# Shaping a nanobody against Floccifex acylphosphatase

Target, acylphosphatase from Floccifex: MFPFKKKKQEQIILNPEDKRFCFHFYGKVQGVGFRFVCSQYALQYHLTGWVCNEKDGSVILQIQGCVDKIQQLIQQLHKDTYIRIESYDFKEIPVVKESGFVAKY

Starting nanobody: QVQLQESGGGLVQAGGSLRLSCAASGSVSSIKIGGWYRQAPGKEREFVAAIFKDGDTDYADSVKGRFTISRDNAKNTVYLQMNSLKPEDTAVYYCAVLVRLNTSPIYWGQGTQVTVSS

The predicted pose of the binder on its target:
């Protein structure tokens, strides 16, 4: 009889070079695939965080990982045909223990 | 290498329904993110719907409440149920999938025509 095993818990290991940013995007940023693009590149670049639509039509993105990859993700958002970022602001925020990337509504 | 087989398109009267399928084969263990885009003549490719790793979904405003995206991981297939179709939904529909979480490209289907007559 095999001993009872708990489900293996995901280990969260922070790279000391990782940074976290909170971006707030304004413009034609909802209903245009913004969360798809964020999720696509976050997973591809091994970034963690979340993206959320706001009631005022803006989008908040919290993104954590390698700064060069975060910059590349932001570049992909600007390259998209239907996403139109009219303005955005951002700030660095403390890193957290986190796995994966989620699209919130 | 991943191949996508799209099906389910065709000609339908306004108010009708179609179900699109996009089956992934080849070097794929699971679909991580699935999506549908469409392109009408003379227009650029437009986002329609996406389904994410955790099962959450996103829709273009023009299709909310009428279209439903879903996924069957056992079959490596993404679906788009399209109800209450309108002539302005006429387009070539392309599925888009991400099957790897690193530097893999997005794989695109060849497209399936949906034509909605009035």
């Amino acid at each position: 009889m095999f001993p009872f095993k708990k489900k293996k818990q995901e280990q969260i290991i922070l790279n000391p070079e990782d940074k976290r940013f909170c971006f707030h995007f304004y413009g034609k940023v909802q209903g245009v695939g913004f969360r798809f693009v964020c999720s696509q590149y976050a997973l591809q670049y091994h970034l963690t965080g979340w993206v959320c639509n706001e009631k005022d039509g803006s989008v908040i993105l919290q993104i954590q990982g390698c700064v060069d990859k975060i910059q590349q993700l932001i570049q992909q958002l600007h390259k998209d045909t239907y996403i139109r970022i009219e303005s955005y602001d951002f700030k660095e925020i403390p890193v957290v223990k986190e796995s994966g990337f989620v699209a919130k509504y | 290498q991943v191949q996508l087989q799209e099906s389910g398109g065709g000609l339908v009267q306004a108010g009708g329904s179609l179900r699109l399928s996009c089956a992934a084969s080849g070097s794929v263990s699971s679909i991580k993110i699935g999506g549908w885009y469409r392109q009408a003549p003379g227009k650029e490719r437009e986002f329609v719907a996406a389904i994410f790793k955790d099962g959450d979904t996103d829709y273009a405003d023009s299709v909310k409440g009428r279209f439903t995206i879903s996924r069957d991981n056992a079959k490596n297939t993404v679906y788009l149920q399209m109800n209450s179709l309108k002539p302005e939904d006429t387009a070539v529909y392309y599925c888009a999938v991400l099957v790897r979480l690193n530097t893999s490209p997005i794989y695109w289907g060849q497209g399936t025509q949906v034509t909605v007559s009035s």

The site centres on a target helix carrying R35, F36, S39, Q40, L43 and Q44, flanked by strand residue A103 and loop residues including G31, T81, Y82 and Y105. The binder meets it with both CDR loops and framework. Numbering is sequential along each chain and follows no antibody scheme.

All structures and outcomes are computed rather than measured, with each change's effect inferred from how a model rates the predicted interface. The starting nanobody is the first running best.

## A50I, D58F, T103V

Q: How do binder changes A50I, D58F and T103V fare?

A: The variant greatly underperforms the running best in silico, with no reliable pose. Binder D58 loses the charge that paired with target R35, and position 50 gains bulk beside target F36. Either could be responsible.

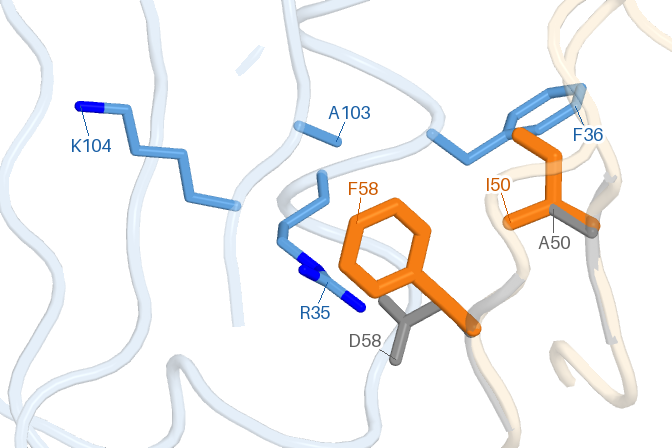
Binder D58F and A50I, laid onto the earlier pose near target R35, F36, A103 and K104, with old side chains gray, new ones orange and target residues blue. Dashes in these pictures mark polar contacts in a single prediction; a bond that most other predictions lack is treated as absent in the text.

## K32D, D56S, I106L

Q: What follows from K32D, D56S and I106L?

A: This variant outperforms by a wide margin in silico and becomes the running best. Binder L106 keeps target Q40 and adds F36, so leucine may fit the helix better. Binder D32 grazes target L43, while S56 gives up a salt bridge to target R35, which appears dispensable. No single change can take the credit.

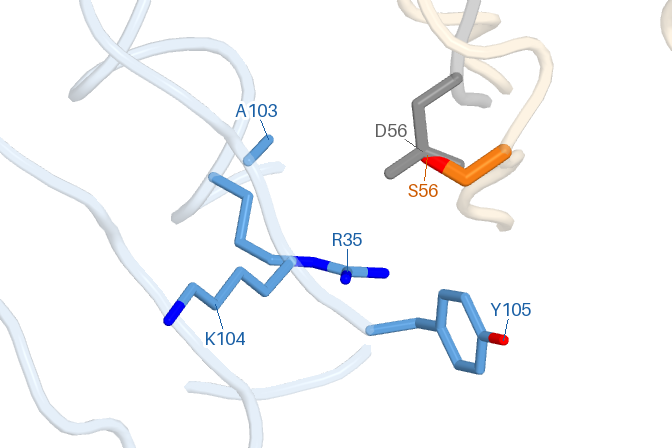
Binder D56S beside target R35, A103, K104 and Y105.

## Y59S, S104G, L106D

Q: What do Y59S, S104G and L106D do?

A: Together they underperform heavily in silico. Binder D106 hydrogen-bonds to target Q40 but leaves F36, whose ring is a poor partner for a carboxylate. Binder G104 loses target L43, while position 59 still only brushes target G31.

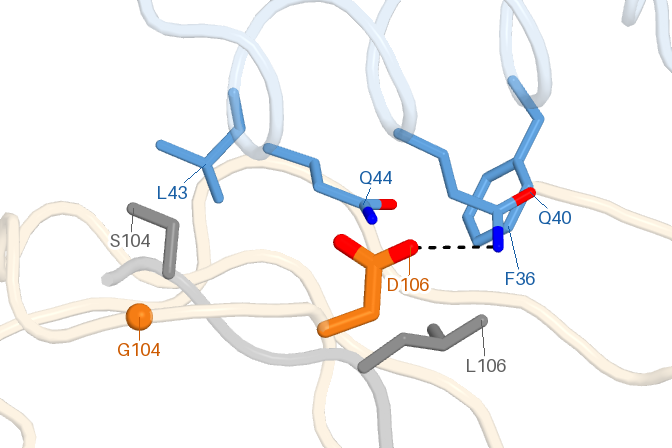
Binder L106D and S104G with target F36, Q40, L43 and Q44.

## D58T, Y59F

Q: How does D58T with Y59F compare?

A: In silico it underperforms sharply and cannot be placed with confidence. Binder Y59 had little target contact, so the likelier cause is that neutral T58 cannot keep the salt bridge to target R35.

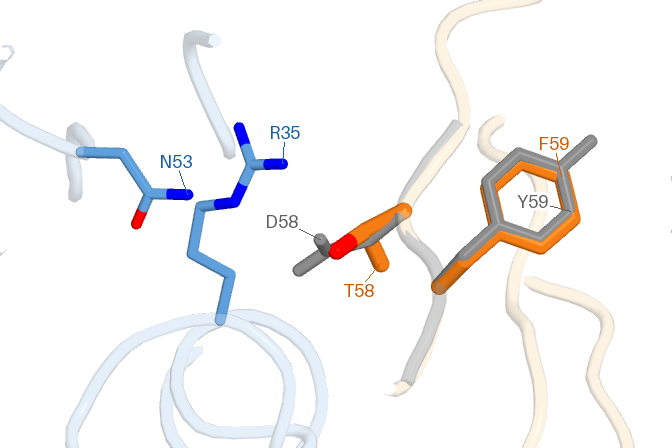
Binder D58T and Y59F on the earlier pose, near target R35 and N53.

## G35L, T103F

Q: What happens with G35L and T103F?

A: The pair underperforms severely in silico, leaving the pose uncertain. Binder G35 and T103 only skimmed target F36 and Q44, respectively. There may be no room for one or both larger side chains.

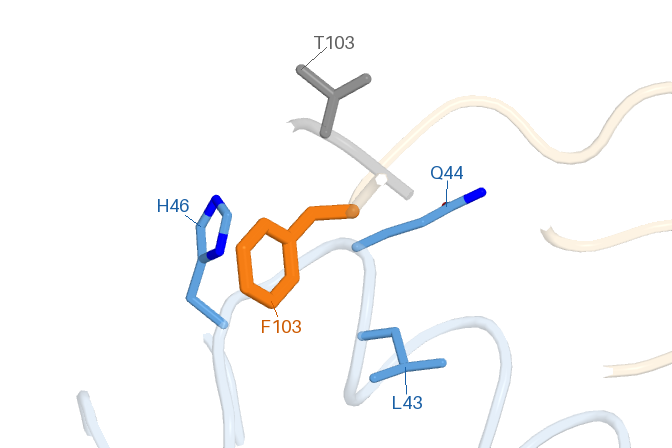
Binder T103F on the earlier pose, near target L43, Q44 and H46.

## L98I, L106K

Q: Where do L98I and L106K leave the design?

A: It underperforms the running best in silico. Binder position 98 trades target L43 for F36 while keeping Q40, and binder K106 still lies against target F36 and Q40. The contacts do not clearly explain the decline.

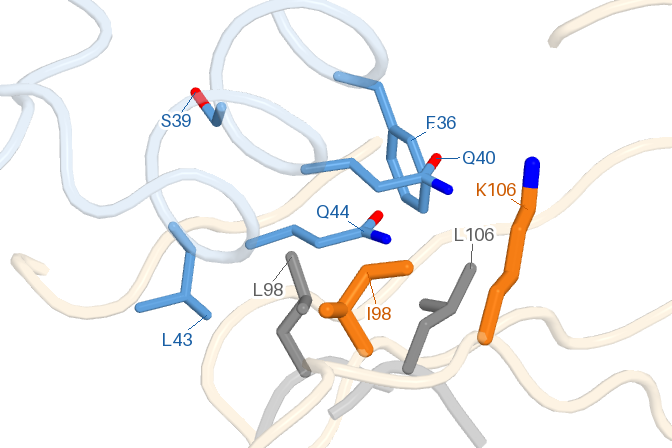
Binder L98I and L106K along target F36, S39, Q40, L43 and Q44.

## F52Y, D58L, P105E

Q: What is the effect of F52Y, D58L and P105E?

A: The variant strongly underperforms in silico and has no dependable pose. Binder F52 sat against target R35, F36, S39 and A103, while binder P105 grazed target Q44. Suspicion falls on binder L58, which roughly matches aspartate's shape but lacks its charge.

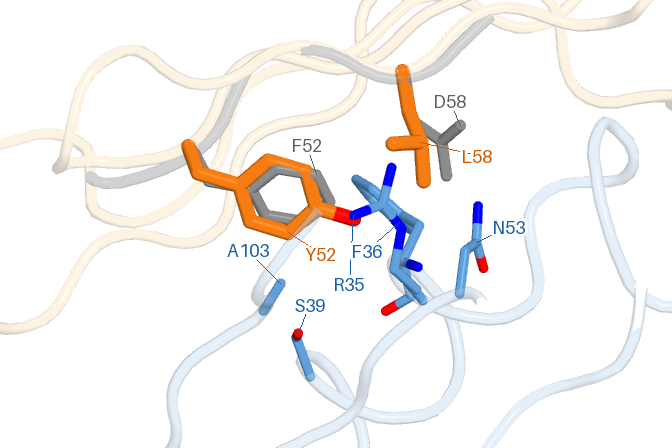
Binder F52Y and D58L on the earlier pose, near target R35, F36, S39, N53 and A103.

## S56G, S104N

Q: How do S56G and S104N fare?

A: They greatly outperform in silico, and both join the running best. Binder G56 only brushes target Y105, and N104 exchanges packing on target L43 for a light touch on Q44. The benefit may be indirect: binder L98 now reaches target F36, and P105 settles onto target L43 and Q44, although binder I33 and D58 lose some packing.

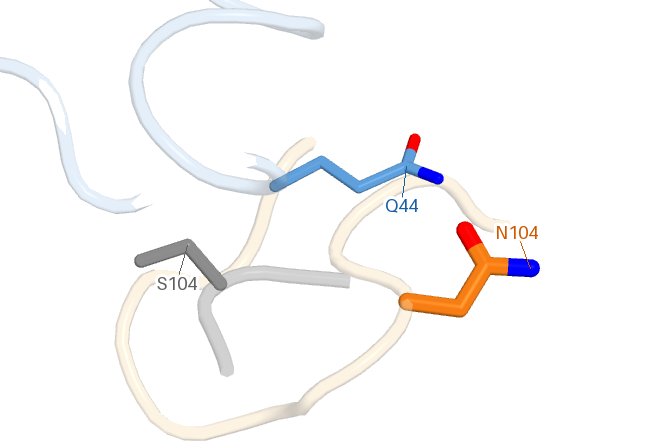
Binder S104N near target Q44, with the old binder laid onto the new pose.

## G34I, P105F

Q: What comes of G34I and P105F?

A: This variant underperforms by a large margin in silico. Binder I34 loses glycine's faint contact with target F36, F105 keeps target Q44 but not L43, and binder L106 leaves target Q40. Glycine and proline both shape backbones, so replacing them may distort the loops.

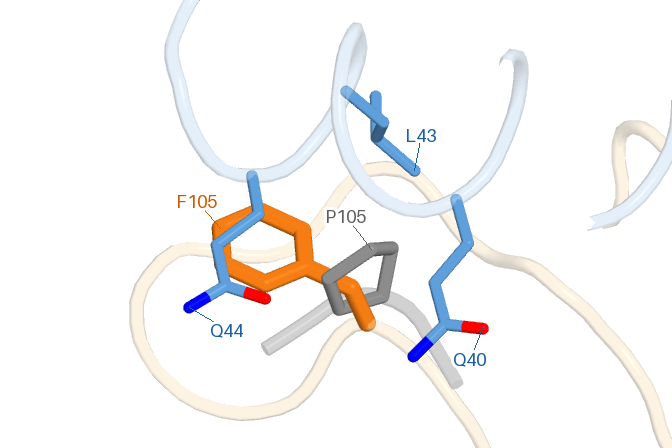
Binder P105F beside target Q40, L43 and Q44.

## D54F, D58A

Q: How does the design respond to D54F and D58A?

A: It underperforms drastically in silico, with no trustworthy pose. Binder D54 only grazed target A103 and Y105, whereas D58A removes the salt bridge to target R35, again the likelier loss.

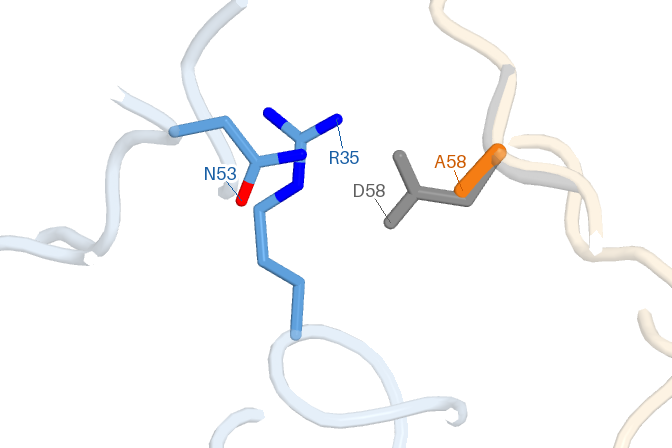
Binder D58A on the earlier pose, near target R35 and N53.

## D58R, Y59L, L98I

Q: What about D58R, Y59L and L98I?

A: In silico the trio greatly underperforms, and its placement is unreliable. Binder R58 would put a positive charge beside target R35, plausibly turning attraction into repulsion. Altering binder L98, which lay along the target helix, may add to the cost.

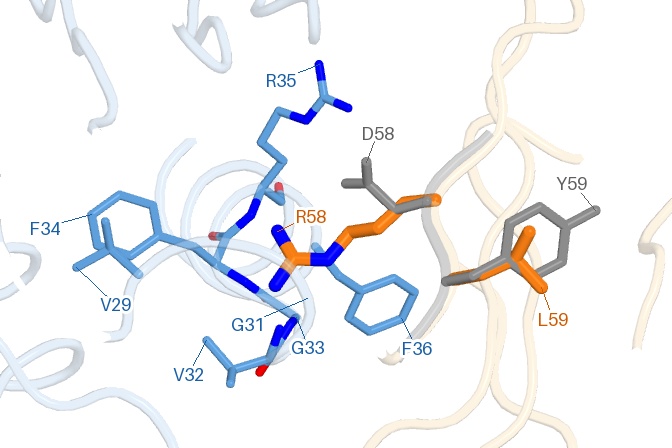
Binder D58R and Y59L on the earlier pose, near target V29 and G31 through F36.

## L98T, L106R

Q: How do L98T and L106R compare with the running best?

A: They underperform heavily in silico. Binder R106 gains a salt bridge to target D80 and a hydrogen bond to Q40, but the smaller binder T98 loses target S39 and L43. Framework contacts with target F36, T81 and Y82 also drop away. The new polar bonds apparently cannot compensate.

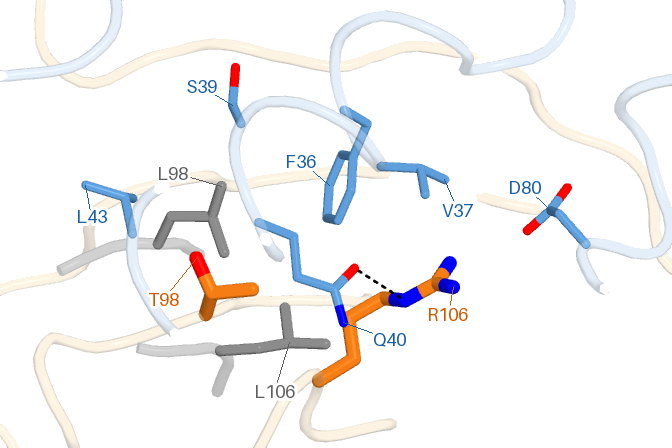
Binder L106R and L98T with target F36, S39, Q40, L43 and D80.

## F52W, L98Y, P105N

Q: What results from F52W, L98Y and P105N?

A: The result is a large underperformance in silico. Binder W52 spreads over more of the target and hydrogen-bonds to its S39. However, binder Y98 abandons target F36, S39 and Q40 to sit on L43 and Q44, and binder N105 loses steady contact. Disrupted CDR3 packing may outweigh anything tryptophan adds.

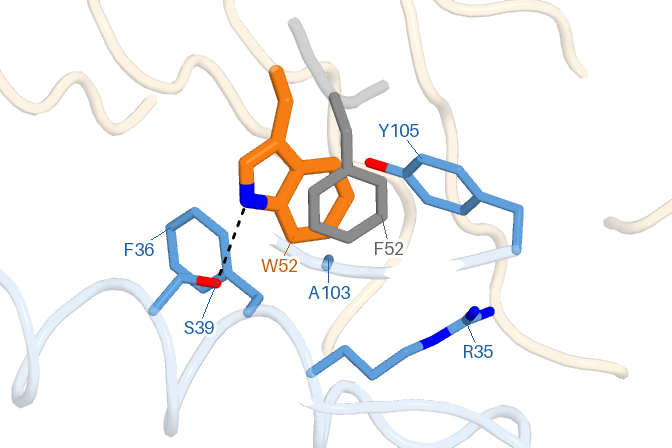
Binder F52W among target R35, F36, S39, A103 and Y105.

## L98T, L106S

Q: What happens when L98T accompanies L106S?

A: The variant underperforms in silico. Both new binder residues hydrogen-bond to target Q40, but neither covers target F36 as the leucines did. Nonpolar packing seems to be worth more here than small polar partners.

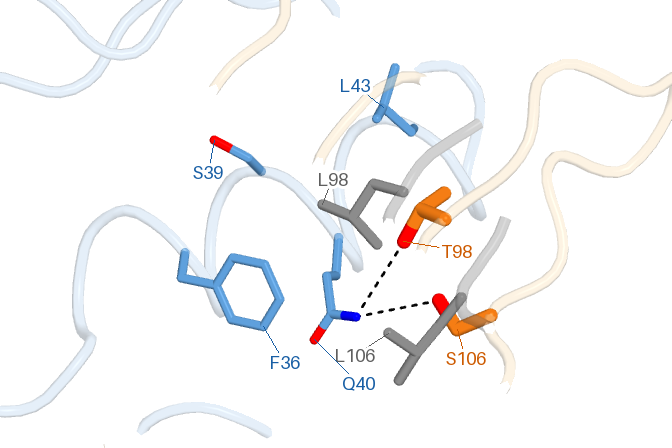
Binder L98T and L106S beside target F36, S39, Q40 and L43.

## R100G, N104D, L106I

Q: How do R100G, N104D and L106I fare?

A: In silico, they underperform the running best. Binder G100 has no side chain to rest on target L43, and D104 loses a light contact with target Q44. Binder I106 retains target F36 and Q40, but binder L98 slips off both, suggesting a shifted loop.

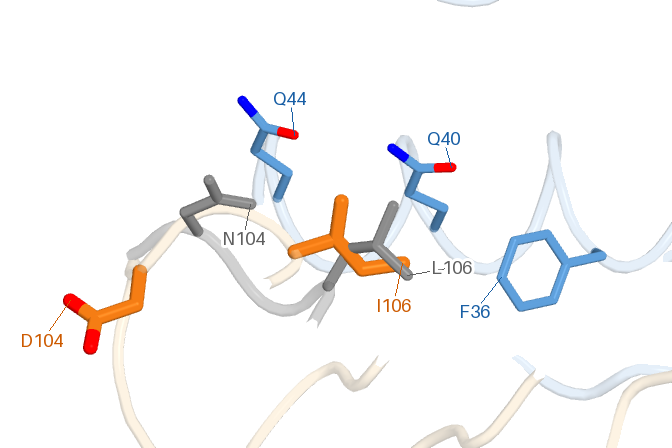
Binder L106I and N104D with target F36, Q40 and Q44.

## I33A, F52Y, L106D

Q: What do I33A, F52Y and L106D do together?

A: They roughly match the running best in silico and are not carried forward. Binder A33 still contacts target F36, and Y52 adds packing on that residue and a hydrogen bond to its backbone. Binder D106 loses target F36, so gains and losses may cancel.

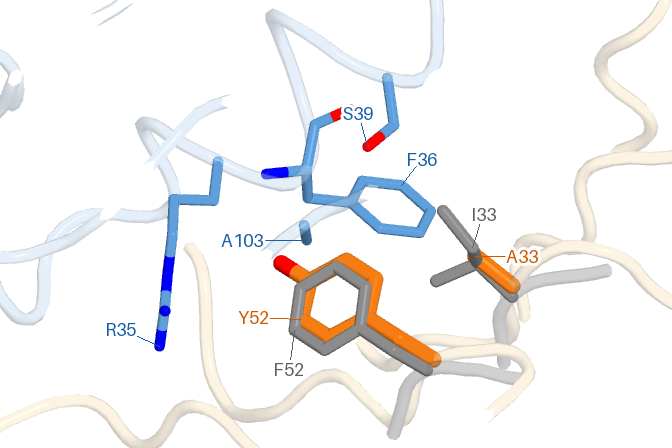
Binder F52Y and I33A near target R35, F36, S39 and A103.

## I33A, F52Y

Q: What do I33A and F52Y do on their own?

A: The pair outperforms in silico, giving a new running best. Binder Y52 packs against target R35, F36 and A103, its hydroxyl allowing a bond to the F36 backbone. Binder A33 stays on target F36 and may leave room for the tyrosine, though their contributions cannot be separated. The previous variant differs only by L106D, which marks that change as a cost.

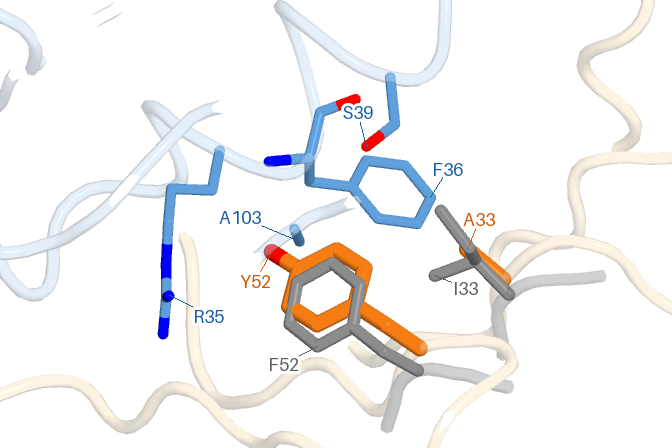
Binder F52Y and I33A with target R35, F36, S39 and A103.

## A33Y, L106V

Q: What follows from A33Y and L106V?

A: This variant underperforms steeply in silico and is set aside. Binder Y33 leaves target F36 to pack on target S39 and hydrogen-bond to the F101 backbone. The shorter binder V106 keeps only target Q40. Both positions thus lose target F36, a plausible cause even though binder F47 gains it.

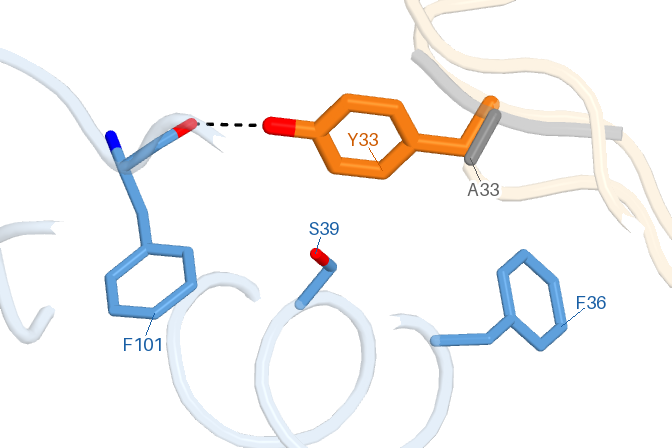
Binder A33Y near target F36, S39 and F101.

## The overall best design

The best design carries K32D, I33A, F52Y, D56G, S104N and I106L, and it far outperforms the start in silico, with a confidently predicted interface.

Its sequence: QVQLQESGGGLVQAGGSLRLSCAASGSVSSIDAGGWYRQAPGKEREFVAAIYKDGGTDYADSVKGRFTISRDNAKNTVYLQMNSLKPEDTAVYYCAVLVRLNTNPLYWGQGTQVTVSS

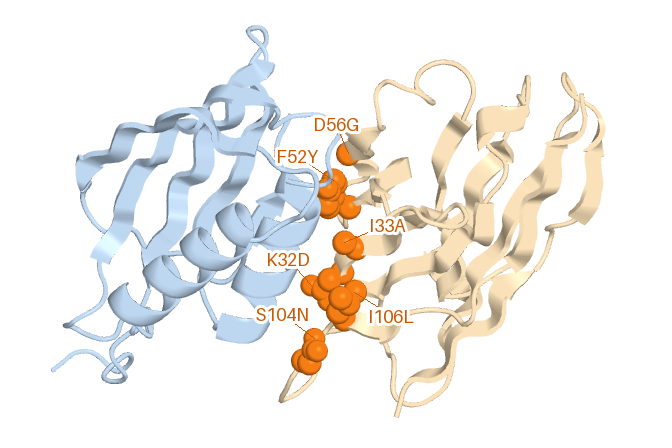
The whole final complex, with the target pale blue, the binder pale orange and side chains that differ from the start as orange spheres.

## What this target wants from a binder

The predictions favor aspartate at binder position 58, where it forms a salt bridge with target R35 and, in the best design, a hydrogen bond with target N53. Every variant replacing it lacks a reliable pose, although each also carries other changes.

They also favor nonpolar cover along the target helix: binder L98 and L106 over target F36 and Q40, with binder P105 and R100 against target L43. Tyrosine at binder 52, paired with alanine at 33, adds a hydrogen bond while keeping target F36 enclosed. Binder G56 and N104 are favored as a pair despite little direct contact. The unchanged framework completes the interface, with binder Y37, E44, E46, F47 and D61 meeting target F36, T81, Y82, the G31 loop and K28, respectively.

The predictions argue against charged or small polar residues in place of the two leucines, and against combinations that add bulk at binder 33, 34, 35 or 50 or replace P105. Extra hydrogen bonds or salt bridges do not appear to repay lost packing around target F36.